Biochemist: The target is a DUF192 domain-containing protein from Bacillota: MKKVKVYNASKNRIILGEAEIADTFFTRFRGLLGRKGLAADAGLIINPCNSVHMIGMRFPIDVIFVNRDNRICHIQHSMRKMSVSPVVRGARFVIEAPEGISKRLNIEMGDEIKIMIME

The starting nanobody, numbered sequentially, is: QVQLVESGGGLVQAGGSLRLSCAASGSISSNYDIGWYRQAPGKQRELVATIFSGGTKFYADSVKGRFTISRDNAKNTVYLQMNSLKPEDTAVYYCRHWVLTDEDILEYWGQGTQVTVSS

Predicted structure:
Amino acid sequence: MKKVKVYNASKNRIILGEAEIADTFFTRFRGLLGRKGLAADAGLIINPCNSVHMIGMRFPIDVIFVNRDNRICHIQHSMRKMSVSPVVRGARFVIEAPEGISKRLNIEMGDEIKIMIME
Amino acid sequence: QVQLVESGGGLVQAGGSLRLSCAASGSISSNYDIGWYRQAPGKQRELVATIFSGGTKFYADSVKGRFTISRDNAKNTVYLQMNSLKPEDTAVYYCRHWVLTDEDILEYWGQGTQVTVSS
């Protein structure tokens, strides 16, 4: 998977410094399954994606849904194990991020998200 | 559809300065993100600096305080001002733009410009 930084352009802030992007069918399907947790600046971008489930997950996460205009269109705070998000019809991709990050970093509906590829 | 052309590389003594340019042309949007990367012999390519459309700038720890990234929107050109150069900065420097599509990431690279810092 490619490593990326996630930038909140509306807040002029990097919100994830060590995220990964799932860019193959297998990596999109696997997601965070098998992991024991996320570091504070780690996360996973799944593209395309408009719904997530936590079946088989070992830890809770925040899930940030981003539309085709690169705007946050839904935030699922502290998704617990075995839960399922709604289908977010306008969402293009999701960011699976450390639990509570959305509140800690003031990540809000309508914020513009940018991705920077590391390598 | 997008072309990136680097220039400004060369041979310089340690402690010296160079300014790299990344000129963008083609189907690039007016609000684009550009990253500078470098690859030294025998090493993996690494991110050096990024400028986002919103003006936020990021620098690798190894170059903070020495390098400055900037943009001239009228010329569709991004600059990397490199001061206090060290032999460790010797590498081929690339600029890179990327676009997240519905199915994957499209990436555009320049050809690279050599920077050689002599002791």

Structural biologist: All structures and outcomes here come from computational prediction, and none is measured.

Biochemist: What does D33→W/T50→V/I105→V do to the nanobody?

Structural biologist: Predicted affinity falls sharply, and the complex cannot be modelled reliably. In the starting binder, D33 in CDR1 grazes target K114, T50 in CDR2 rests against target M116, and I105 in CDR3 meets target I21 and I117. This round cannot separate the edits' effects.

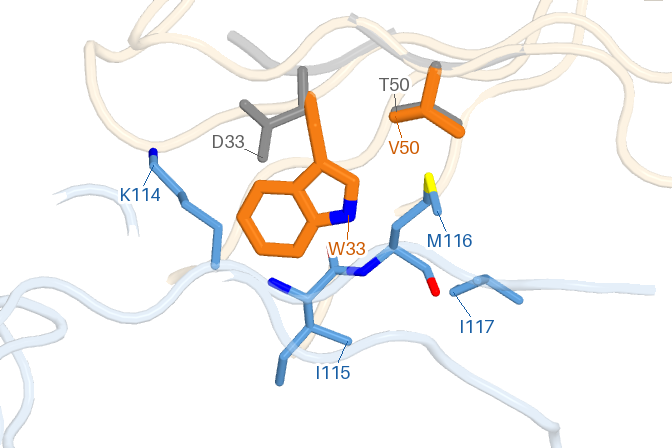
D33→W/T50→V near target K114 and M116, with old side chains gray, new ones orange and target residues blue. Each close-up shows one of several predicted models, with close polar atoms joined by dashes; the text counts only contacts that most of the models share.

Biochemist: And L100→P/T101→S, in CDR3?

Structural biologist: Predicted affinity drops steeply, leaving no dependable structure. L100 lies against target N47, R92 and F93, and the backbone of these binder residues hydrogen-bonds to R92 and, through T101, to N47. Proline restricts the backbone and lacks an amide hydrogen, so it may disrupt this arrangement, though serine could contribute.

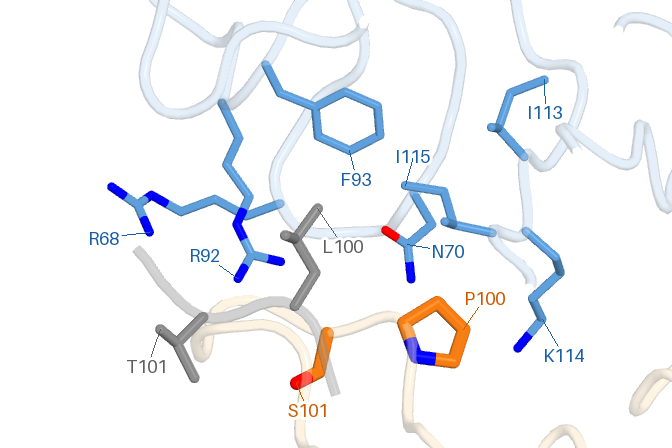
L100→P/T101→S near target R92 and F93.

Biochemist: How about F58→W, in CDR2?

Structural biologist: Predicted affinity rises. Phenylalanine touches only target I14, whereas tryptophan also reaches K5 and M116. The broader ring probably covers more nonpolar surface, including the hydrocarbon stem of the lysine. Elsewhere, binder I105 picks up target K2. W58 is carried forward.

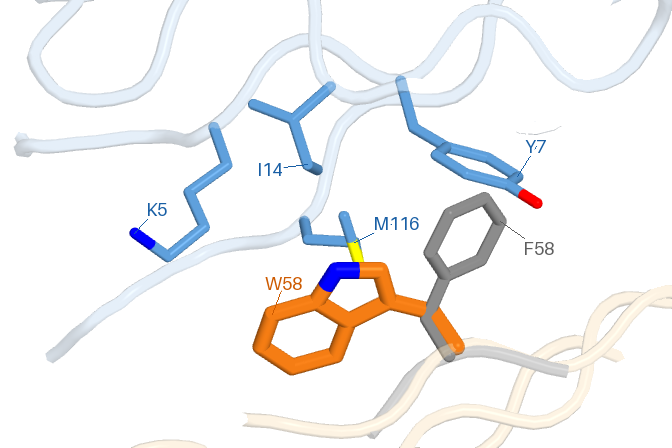
F58→W with target K5, I14 and M116.

Biochemist: What comes of T56→S/L100→I?

Structural biologist: Predicted affinity holds about level with the best design so far. Serine keeps threonine's contact with target Y7. Isoleucine preserves the backbone hydrogen bond to target R92 but trades N47 and F93 for I115, while binder I105 loses target I117. These conservative edits seem tolerated together, but neither is kept.

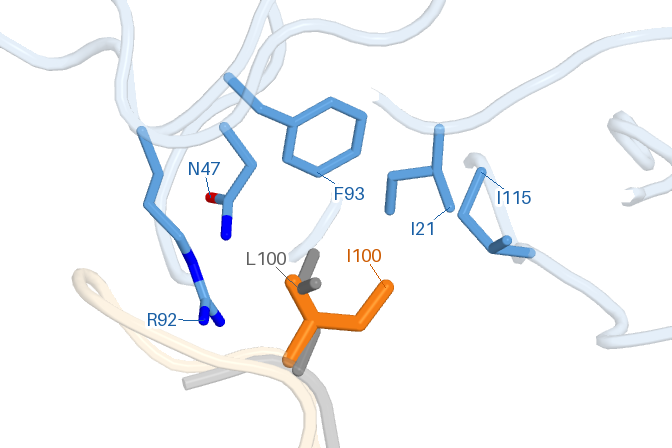
L100→I with target N47, R92, F93 and I115.

Biochemist: What about D33→W alone?

Structural biologist: There is a large fall in predicted affinity, with no credible binding mode. In the best design so far, D33 forms a salt bridge with target K114. Tryptophan removes the charge and adds considerable bulk. This edit could by itself account for the first round's result.

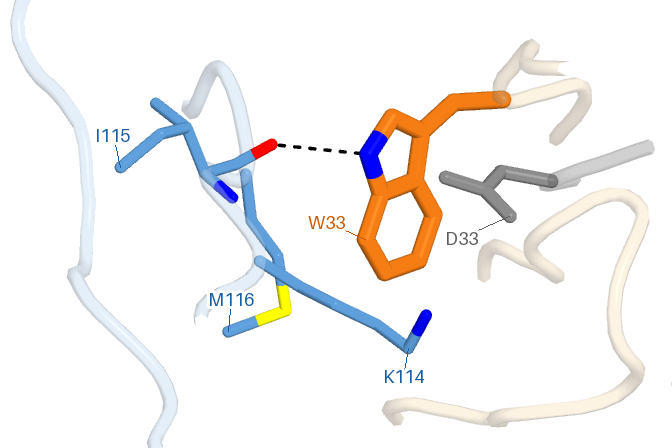
D33→W beside target K114, I115 and M116.

Biochemist: How does F52→L/S53→N/R96→Y fare?

Structural biologist: Predicted affinity falls a long way, and the binder's placement becomes uncertain. In CDR2, F52 nestles among target Y7, K114 and M116, and S53 hydrogen-bonds to K114. R96 in CDR3 touches target I117, although it sits near the similarly charged K2. Any relief of that repulsion is apparently outweighed, but I cannot single out an edit.

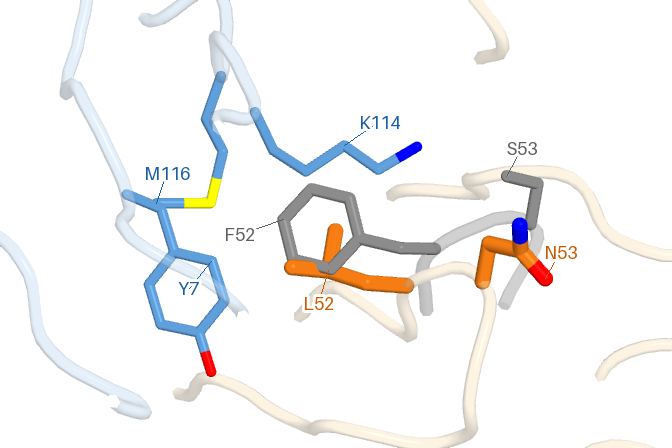
F52→L/S53→N with target Y7, K114 and M116.

Biochemist: And D33→F?

Structural biologist: It brings a steep fall in predicted affinity and no trustworthy complex. Like tryptophan, phenylalanine cannot pair with the charge of target K114. Both results suggest that this spot suits a small acidic side chain better than an aromatic ring.

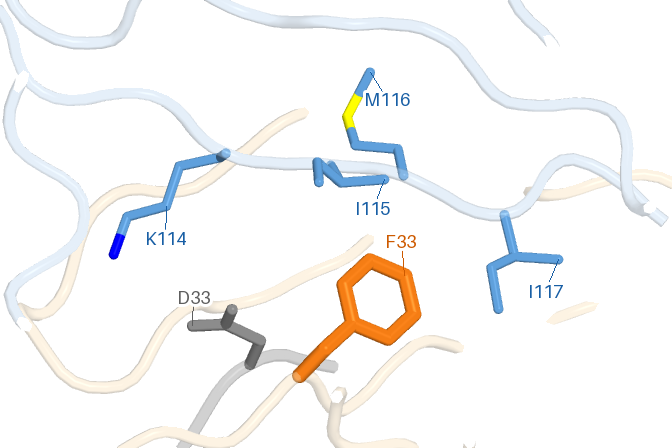
D33→F beside target K114, I115 and M116.

Biochemist: What happens with F52→R/R96→Y?

Structural biologist: Predicted affinity falls heavily, without a reliable structure to inspect. Arginine would replace the ring between target Y7 and M116 with a positive charge close to K114, a plausible mismatch. But R96→Y, which alters a contact with target I117, appears in both rounds editing F52 so far and could explain both.

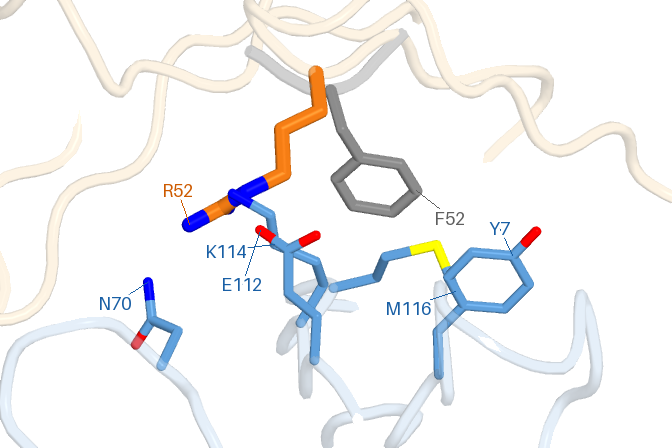
F52→R near target Y7, K114 and M116.

Biochemist: What does T56→I/L100→K give?

Structural biologist: A large drop in predicted affinity, and no settled arrangement of the partners. T56 loses its hydroxyl beside target Y7, while lysine brings a positive charge to where leucine meets target F93, near R92. Either could be costly.

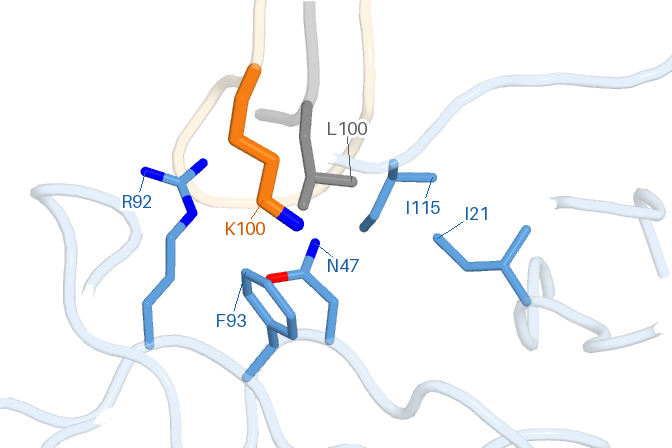
L100→K near target N47, R92 and F93.

Biochemist: And W58→I?

Structural biologist: Predicted affinity plunges, and the complex is no longer convincing. Tryptophan spans target K5, I14 and M116, which a short, branched side chain probably cannot do. Given the earlier gain over phenylalanine, broad aromatic surface seems to matter more here than hydrophobicity alone.

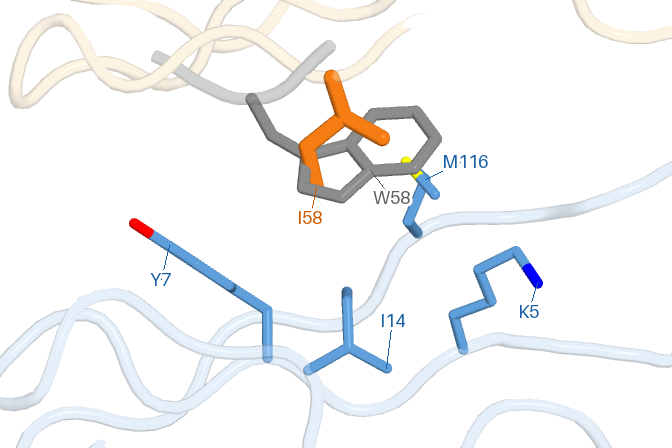
W58→I with target K5, I14 and M116.

Biochemist: What is the effect of D104→G, in CDR3?

Structural biologist: Predicted affinity goes up. The aspartate has no persistent target contact, and glycine only brushes target D23 and N47. Framework residue L47 of the binder also gains target M118. These contacts explain little, but removing a negative charge near D23, or letting the loop bend more freely, might help. G104 joins W58.

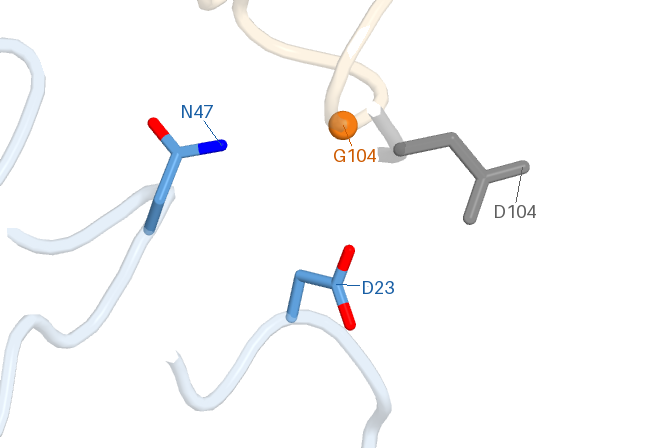
D104→G near target D23 and N47.

Biochemist: How does F52→W/D102→T turn out?

Structural biologist: Predicted affinity rises, so both edits are carried forward. W52 keeps target Y7, K114 and M116 and adds I115, including a hydrogen bond to its backbone. In CDR3, T102 gives up aspartate's salt bridges with target R68 and R92, instead touching P48 and hydrogen-bonding through its backbone to R28.

Binder T56 gains a hydrogen bond to target E112, and W58 reaches target Y7. Meanwhile, binder L47 leaves target M116, and D33 and S53 lose their bonds to target K114. Neither edit can take sole credit. The D33 salt bridge appears dispensable here, so bulk may be the greater problem with aromatics at that position.

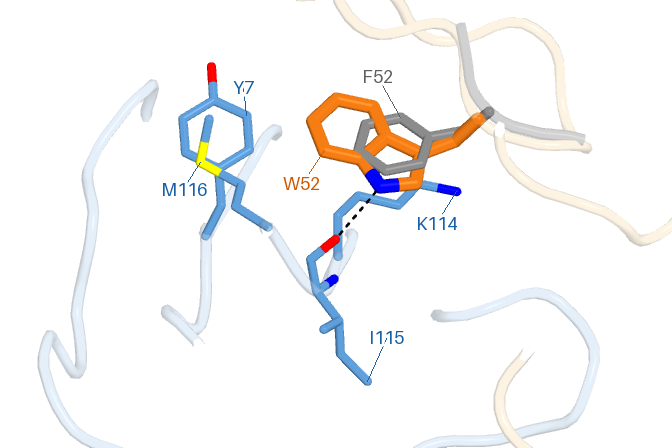
F52→W with target Y7, K114, I115 and M116.

Biochemist: What about T56→L/L100→M/I105→W?

Structural biologist: Predicted affinity falls drastically, with no well-defined complex. Leucine cannot reproduce T56's hydrogen bond to target E112. L100 now touches target I21 and N47, and I105 fits against K2, I21 and I117. Tryptophan may crowd that shared patch, but the edits are not separated.

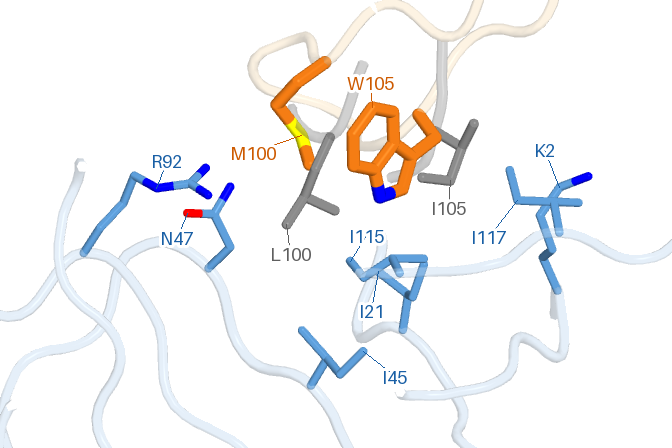
L100→M/I105→W near target K2, I21, N47 and I117.

Biochemist: And T56→R/E103→R/I105→M?

Structural biologist: Predicted affinity falls. R56 forms a salt bridge with target E112, touches A9 and hydrogen-bonds to its backbone. In CDR3, however, R103 loses glutamate's faint contact with target D23, and M105 keeps I117 and gains I115 but gives up K2 and I21. Binder L100 also leaves target I21, and T102 leaves R28 and P48. Those losses may outweigh the new bonds, including those from binder S53 to target K114 and binder W98 to target I115.

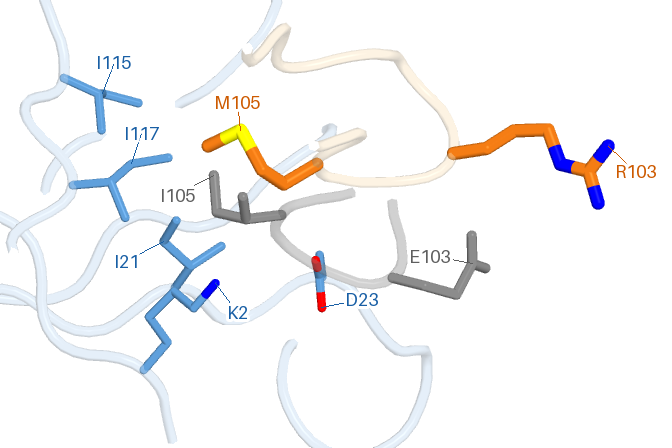
I105→M/E103→R with target K2, I21, D23 and I117.

Biochemist: What follows from I34→V/W52→F/T102→D?

Structural biologist: A rise in predicted affinity, making this the best design so far. F52 loses tryptophan's hold on target I115, while D102 recovers the salt bridges with target R68 and R92. Binder D33 pairs with target K114 again, and binder L47 and T50 meet target M116, although T56 loses its hydrogen bond to target E112.

With those reversions, only I34→V in CDR1 distinguishes this from the design made by D104→G, which it also surpasses. Neither isoleucine nor valine has a lasting target contact, so any benefit is presumably indirect, perhaps through the binder's internal packing.

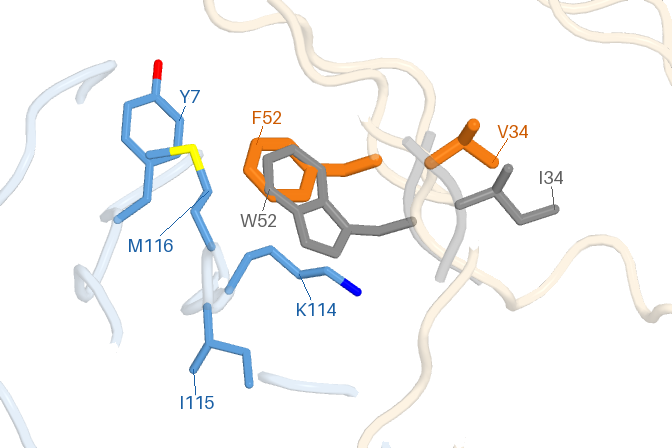
W52→F/I34→V with target Y7, K114, I115 and M116.

Biochemist: What does T56→L do on its own?

Structural biologist: Predicted affinity declines. Threonine and leucine both touch target A9, while binder I105 loses target I115. The local contacts offer little explanation, though serine's earlier tolerance fits a preference for something small and polar.

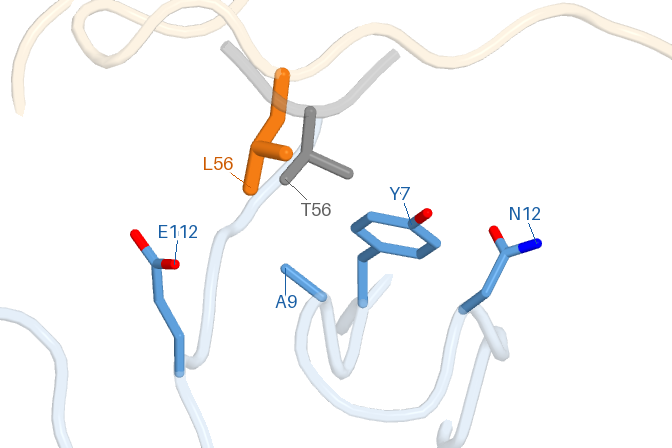
T56→L near target Y7, A9 and E112.

Biochemist: And L100→Q/E107→R?

Structural biologist: Predicted affinity falls sharply, and no dependable complex emerges. Glutamine puts a polar group where leucine meets target N47 and F93. In CDR3, E107 forms a salt bridge with target K2, so arginine would turn attraction into repulsion. Both may contribute.

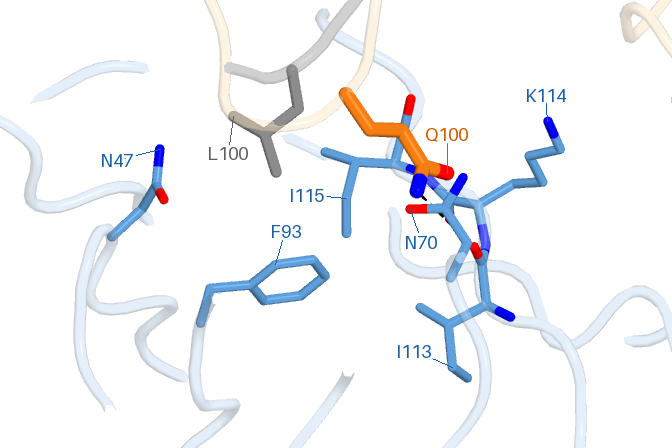
L100→Q near target N47, F93 and I115.

Biochemist: How about F52→Y/S53→G?

Structural biologist: The fall in predicted affinity is large. Tyrosine keeps target K114 but loses Y7 and M116, and glycine cannot make serine's hydrogen bond to K114. Binder W98 loses its bond to the backbone of target I115, and binder T50 and I105 leave target M116 and K2, respectively. Binder L47 and R96 gain hydrogen bonds to the backbone of target M118 and E119. The binder seems to shift toward the target's C-terminus at the expense of central contacts.

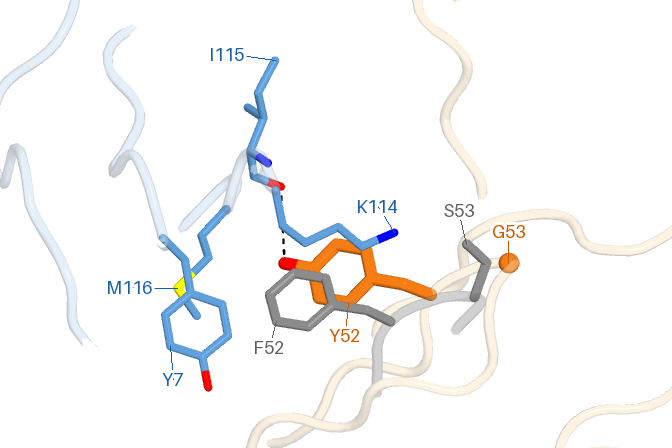
F52→Y/S53→G with target Y7, K114, I115 and M116.

Biochemist: What does G104→R/I105→Y do?

Structural biologist: Predicted affinity goes down. Arginine, like glycine, only skims target D23 and N47. Y105 retains target K2, I21 and I117 and adds a backbone hydrogen bond to D23, but loses I115. The bonds to target M118 and E119 reappear, while binder L47 and T50 leave target M116 and D102 loses target R92. The added bulk may displace the binder.

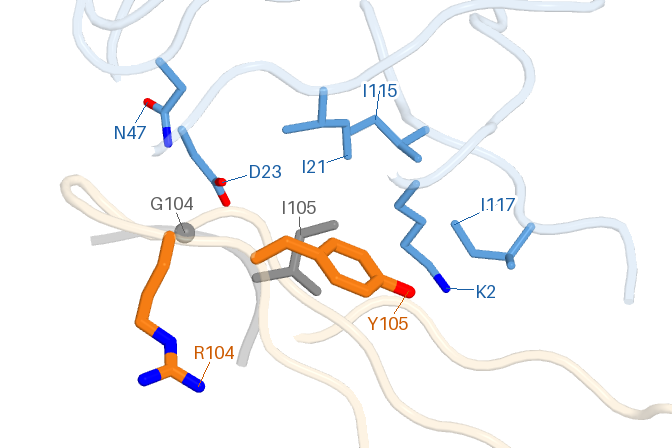
I105→Y/G104→R with target I21, D23, I115 and I117.

Biochemist: Which design is best overall?

Structural biologist: The one carrying I34→V/F58→W/D104→G, whose predicted affinity is far above the starting design's and whose interface is modelled with confidence: QVQLVESGGGLVQAGGSLRLSCAASGSISSNYDVGWYRQAPGKQRELVATIFSGGTKWYADSVKGRFTISRDNAKNTVYLQMNSLKPEDTAVYYCRHWVLTDEGILEYWGQGTQVTVSS

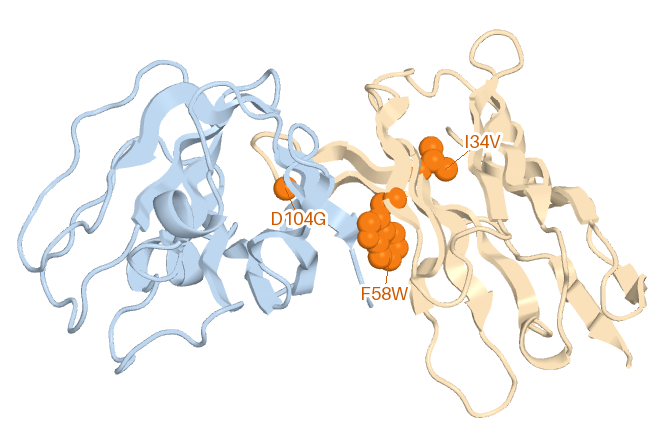
The whole final complex, with the target pale blue, the binder pale orange and side chains that differ from the start as orange spheres.

Biochemist: So what does this target want from a binder?

Structural biologist: The predictions favor covering the target strand from K114 to I117 and its neighbors with aromatic and aliphatic side chains. Binder W58 spans target Y7, I14 and M116, with phenylalanine or possibly tryptophan at 52 beside it. Binder Y37 and W98, never varied here, hydrogen-bond to the strand's backbone. Leucine or perhaps isoleucine suits binder position 100, and isoleucine at 105 fits against target I21 and I117.

Around that core, the favored design pairs acids with the target's basic residues: D33 with K114, D102 with R68 and R92, and E107 with K2. The predictions also favor small polar residues at binder positions 53 and 56, glycine at 104 and valine at 34.

The clearest things to avoid are aromatics at 33, isoleucine at 58 and leucine at 56. Proline or polar residues at 100, bulky rings at 105, tyrosine at 96 and added positive charge near the target's lysines and arginines also look unfavorable, though that evidence comes only from combined edits.